Tuning a minibinder against a glutaredoxin family protein

The starting design is an 88-residue minibinder that lays its third and fourth helices against a glutaredoxin family protein from Flavobacteriales, mostly along the target's strands. Every structure and binding change described here is a computational prediction, not an experimental observation.

Target sequence: MKPLIEKLLLEDATIHKVKYDKEWFYNLDDIAFYLKEDLSEVDFIHLPMLIFDEEEIVKCSTFEEIQRGRKEAK

Starting binder sequence: STVEDRIERLLRRGEYARALEIAAERFERLARRARTPRRRREYRVAREVALRFLEALRGEASDRELRRIARIIEAMIRILRSARRELQ

On binder helix 3, V45 rests against target Y20, L47 and P48, while E42 hydrogen bonds to target H46. On helix 4, I72, A75 and M76 gather around target I57. Binder arginines flank these contacts, forming salt bridges with target D21, E23, E54, E55 and E65. All the mutations below are in the binder.

1. How would F53→N, on helix 3, change engagement with the target? It is predicted to weaken engagement. F53 only grazes target E55, yet with asparagine the binder cannot be placed reliably. So faint a contact hardly explains the loss, though asparagine may support the helix less well. The starting design remains the baseline.

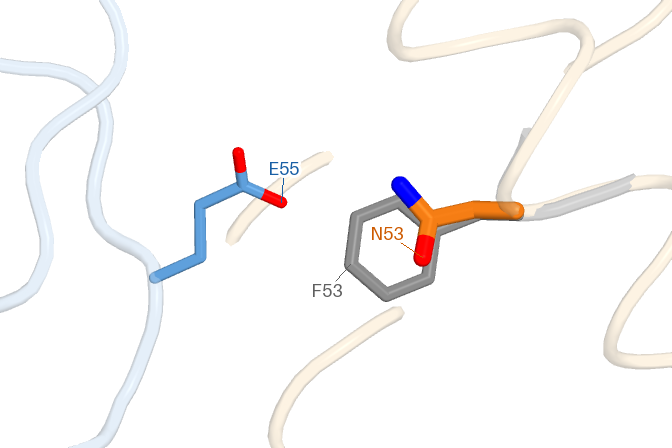
F53→N overlaid on the earlier pose near target E55, with the old side chain gray, the new one orange and the target's residues blue. Only one of the repeated predictions is pictured each time, with dashes for its possible hydrogen bonds; a bond that most other predictions lack is treated as absent in the text.

2. Would ordering V49→F, on helix 3, give you a better binder? Yes, a better one is predicted. Valine touches only target P48, whereas the larger ring also reaches target E55 and I57, plausibly burying more surface in this setting. This design becomes the baseline.

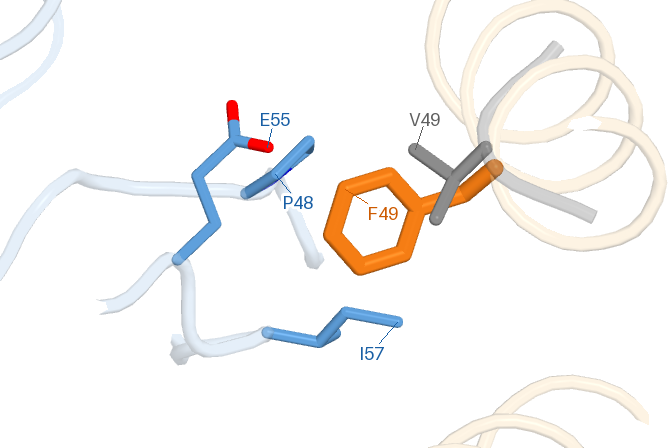
V49→F with target P48, E55 and I57.

3. Does I79→R, on helix 4, reduce the binder's hold on the target? Yes, the predicted hold is greatly reduced. I79 lies against target H46, and the arginine design has no dependable pose. A long, charged side chain probably makes a poor substitute for that compact nonpolar contact. I79 stays.

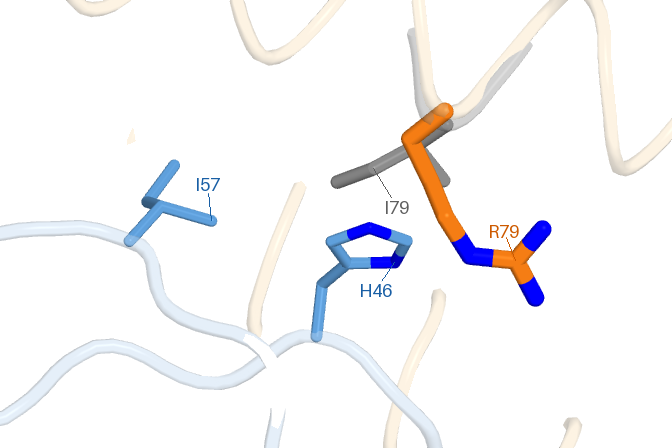
I79→R overlaid on the earlier pose, with target H46 and I57.

4. Would R41→W, on helix 3, hurt how the binder sticks? Yes, it is predicted to hurt badly. R41 leans on target Y20, D21 and F25 and forms salt bridges with target D21 and E23. With tryptophan, no convincing arrangement emerges, perhaps because its rigid double ring is too bulky here. The baseline stands.

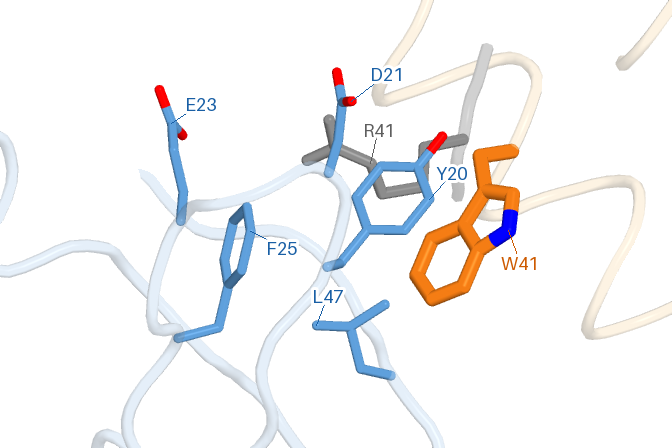
R41→W among target Y20, D21, E23, F25 and L47.

5. What does R68→P, on helix 4, do to complex formation? It is predicted to leave it about the same. R68 touches target E54 and hydrogen bonds to the backbone of target E55, a residue proline merely brushes. Neighbours may compensate: binder R67 gains a salt bridge to target E54, binder R71 takes over the backbone bond, and binder I72 meets target E56. Binder R38 and R41 lose contact with target F25 and Y20, respectively. Proline is not carried forward.

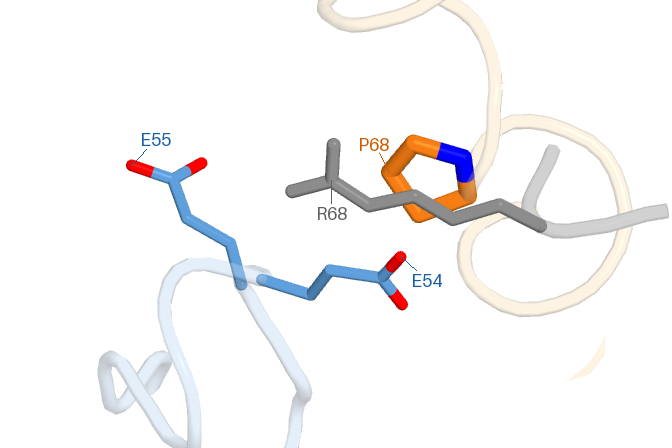
R68→P beside target E54 and E55.

6. You need a binder at least as good as the baseline, so does I72→Y, on helix 4, clear that bar? No, it is predicted to fall far short. I72 nestles against target I57, while the tyrosine design cannot be positioned with confidence. The larger, polar-tipped ring probably disrupts a close fit. I72 is retained.

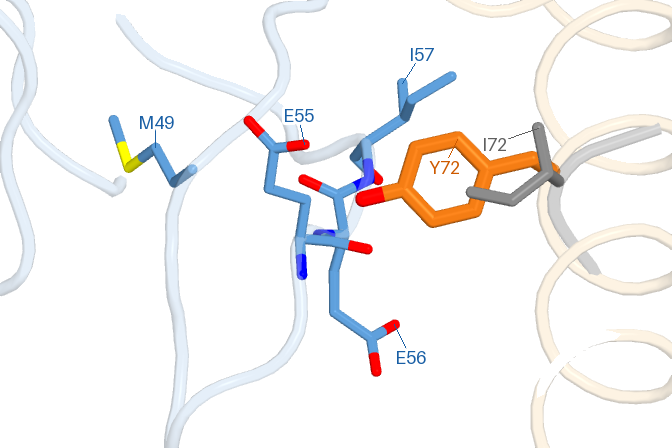
I72→Y overlaid on the earlier pose, with target M49, E55, E56 and I57.

7. How would R41→L, on helix 3, change engagement? It greatly strengthens predicted engagement. Leucine gives up the salt bridges to target D21 and E23 but keeps the contacts with target Y20 and F25, while binder R38 comes away from target F25. Given the tryptophan result, this aromatic patch seems to prefer a moderately sized hydrophobic partner. Exposed salt bridges often contribute little, because water already satisfies the charges. This design becomes the baseline.

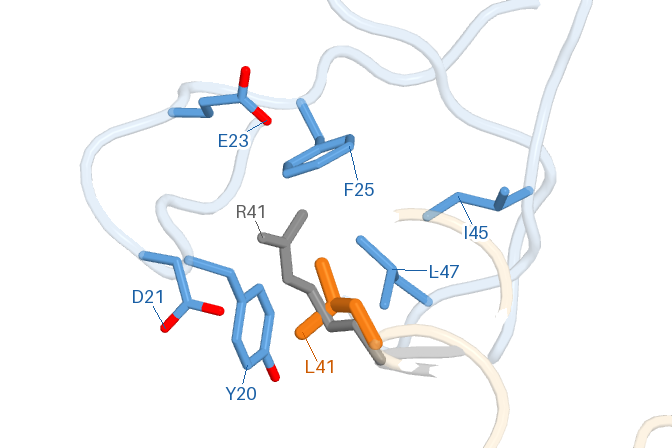
R41→L among target Y20, D21, E23, F25, I45 and L47.

8. Would ordering F49→V, on helix 3, give you a better binder than you have now? Yes, according to the prediction. Valine keeps target P48 but no longer reaches target E55 or I57, and binder R71 loses a salt bridge to target E56. These losses do not explain the gain. The preference in design 2 has reversed with only position 41 changed, suggesting that the two positions influence each other. V49 joins L41 in the baseline.

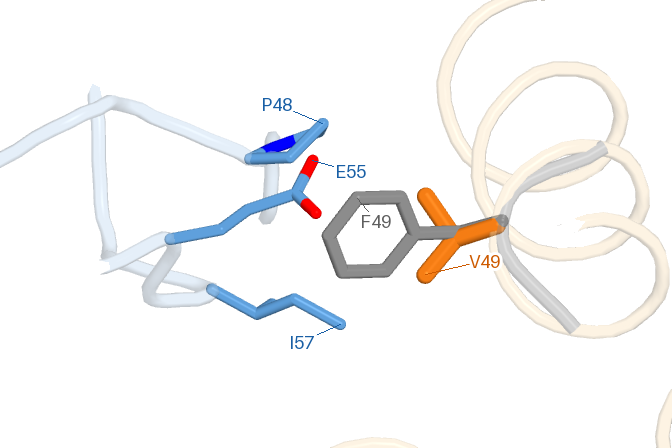
F49→V with target P48, E55 and I57.

9. Does R26→E, on helix 2, loosen the binder's hold? No, the modelled hold is essentially unaffected. Neither side chain makes a lasting contact with the target, which probably explains why reversing the charge matters so little. The baseline keeps R26.

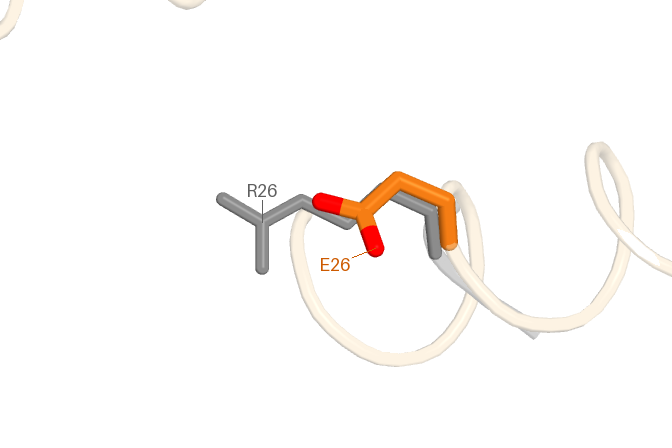
R26→E, with no target residue near enough to draw.

10. Would R68→K, on helix 4, hurt how the binder sticks? No, little effect is expected. In this baseline R68 has no consistent target partner, and lysine only skims target E54. The charge is preserved and little else changes. R68 stays.

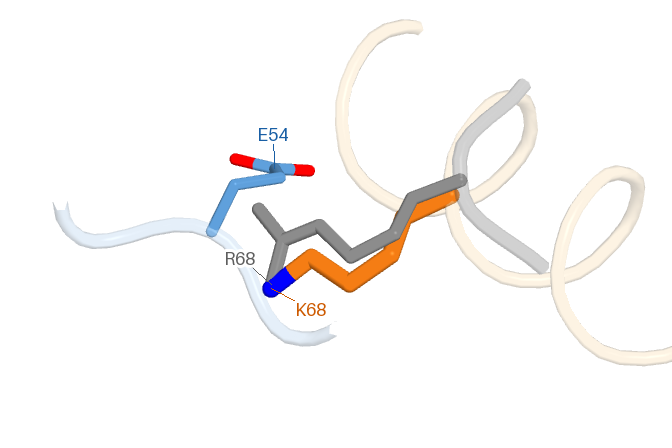
R68→K near target E54.

11. What do you predict for complex formation with F53→Y, on helix 3? Complex formation is predicted to be favoured. Where phenylalanine scarcely reaches target E55, tyrosine rests against it and adds a hydrogen bond, presumably through its hydroxyl. Binder R68 also gains a salt bridge to target E54, while binder R38 loses its packing against target E65. The new hydrogen bond is a likely contributor, and Y53 enters the baseline.

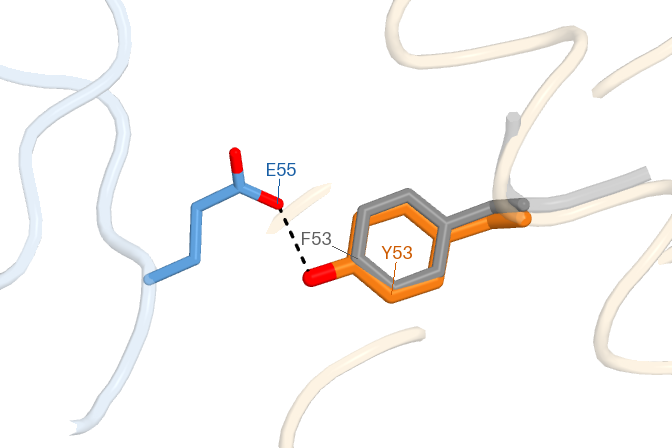
F53→Y beside target E55.

12. Is a design with R64→A, on helix 4, at least as good as the baseline? Yes, it is predicted to roughly match it. Alanine drops the salt bridge to target E54 and offers no steady contact in return. That bridge may be dispensable because binder R68 also pairs with this glutamate. The baseline is unchanged.

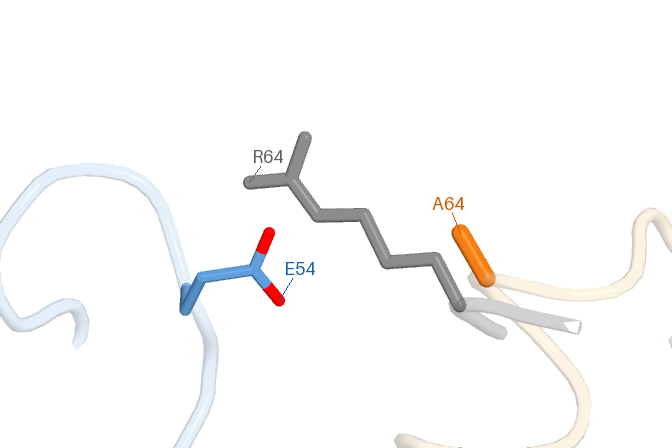
R64→A near target E54.

13. How would A75→G, on helix 4, change engagement? It leaves computed engagement about the same. Removing the methyl group nearly erases this position's contact with target I57, but binder I79 now reaches that residue. Binder R71 gains a salt bridge to target E56, binder I72 meets target E55, and binder L41 loses target L47. These shifts may balance out. A75 is retained.

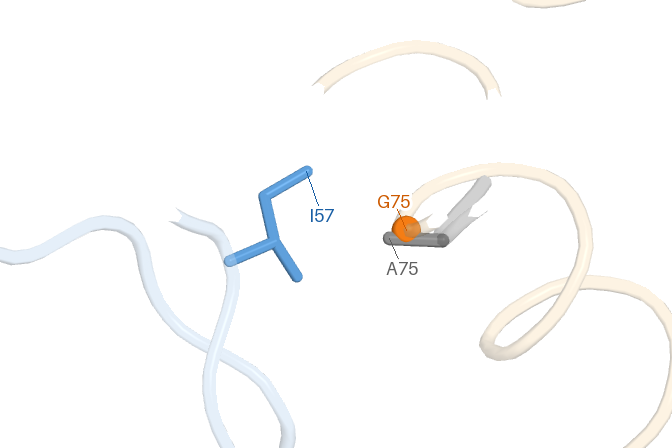
A75→G beside target I57.

14. Would ordering R64→H, on helix 4, give you a better binder? No, an equivalent one is predicted. A hydrogen bond to target E54 replaces the salt bridge. Together with the alanine result, this suggests that little depends on the pairing. R64 stays.

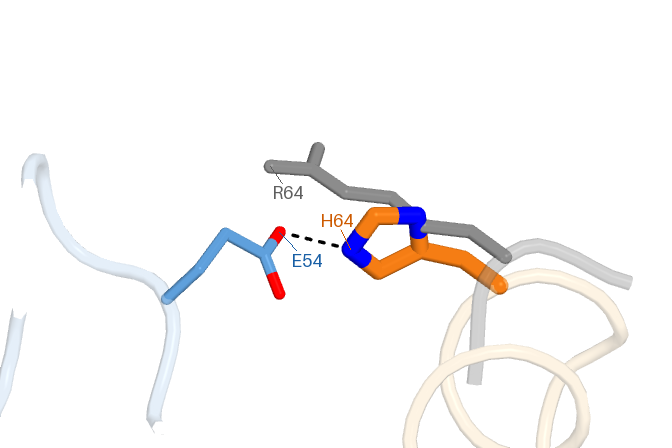
R64→H near target E54.

15. Does E42→T, on helix 3, reduce the binder's hold? Yes, the predicted hold drops sharply. E42 lies along target I45 and H46 and hydrogen bonds to both the backbone and side chain of that histidine. Threonine keeps only the backbone bond, apparently being too short to supply the rest. The baseline keeps E42.

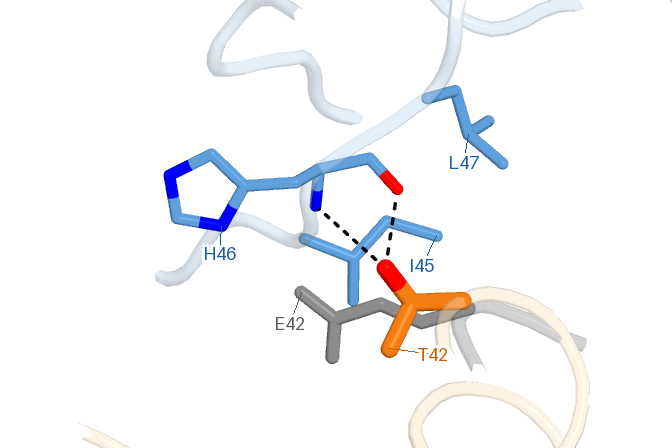
E42→T with target I45, H46 and L47.

16. Would R38→A, on helix 3, hurt how the binder sticks? No, the prediction shows no real effect. Salt bridges to target E23 and E65 give way to a glancing contact with target I45, so these charge pairs seem to add little overall. The baseline stands.

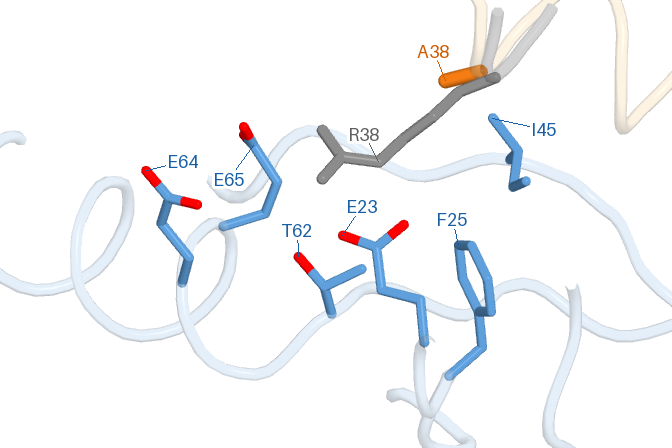
R38→A among target E23, F25, I45 and E65.

17. What does R38→N, on helix 3, do to complex formation? It is predicted to leave it largely unaffected. Asparagine trades those same salt bridges for packing against target F25 and I45 and a hydrogen bond to target E65. The position appears to accept quite different contacts, and R38 stays.

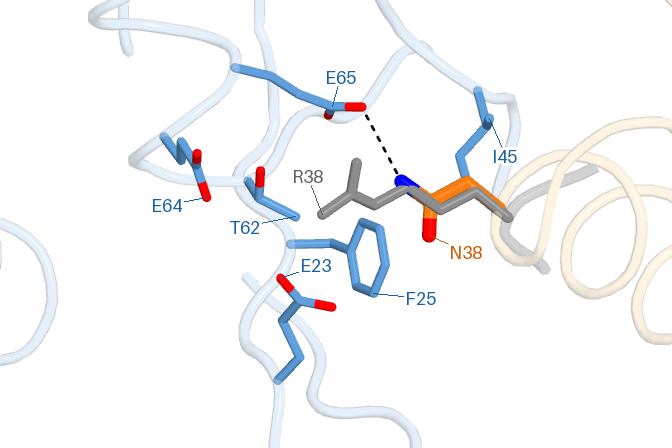
R38→N among target E23, F25, I45 and E65.

18. Does A75→V, on helix 4, clear the bar set by the baseline? No, it is predicted to miss by a wide margin. Alanine fits against target I57, but the valine design has no trustworthy pose. Since glycine is tolerated, crowding by the branched side chain is a plausible cause. A75 remains.

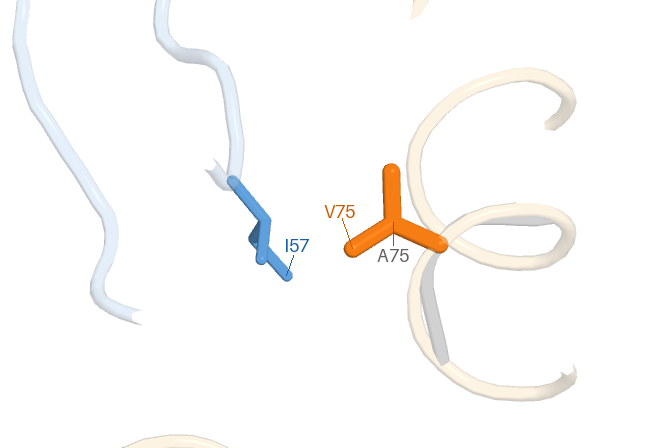
A75→V overlaid on the earlier pose, with target I57.

The best of the series is design 11, which differs from the start by R41→L and F53→Y. It is predicted to bind far better than the starting design, and its interface is modelled with confidence.

Final binder sequence: STVEDRIERLLRRGEYARALEIAAERFERLARRARTPRRRLEYRVAREVALRYLEALRGEASDRELRRIARIIEAMIRILRSARRELQ

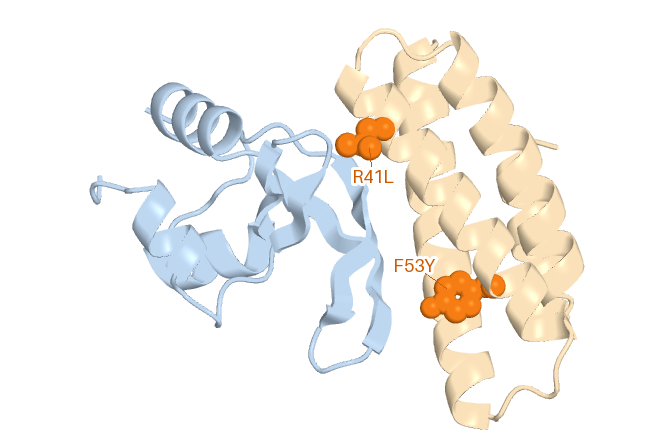
The whole final complex, with the target pale blue, the binder pale orange and the changed side chains, L41 and Y53, as orange spheres.

Against this target, the predictions favour a closely fitted nonpolar core with well-placed hydrogen bonds. On binder helix 3, that means leucine at 41 against target Y20, F25 and L47, glutamate at 42 for target H46, and tyrosine at 53 for target E55. Binder V45, which is never varied, and V49 cover target P48, with valine preferred to phenylalanine at 49 once L41 is present. On helix 4, they favour isoleucine at 72 and a very small residue at 75 beside target I57, plus isoleucine at 79 against target H46.

Binder positions 26, 38, 64 and 68 tolerate the individual mutations tried, so the salt bridges from the last three look negotiable. The predictions argue against large rings at 41 or 72, a shortened side chain at 42, asparagine at 53, extra bulk at 75 and arginine at 79.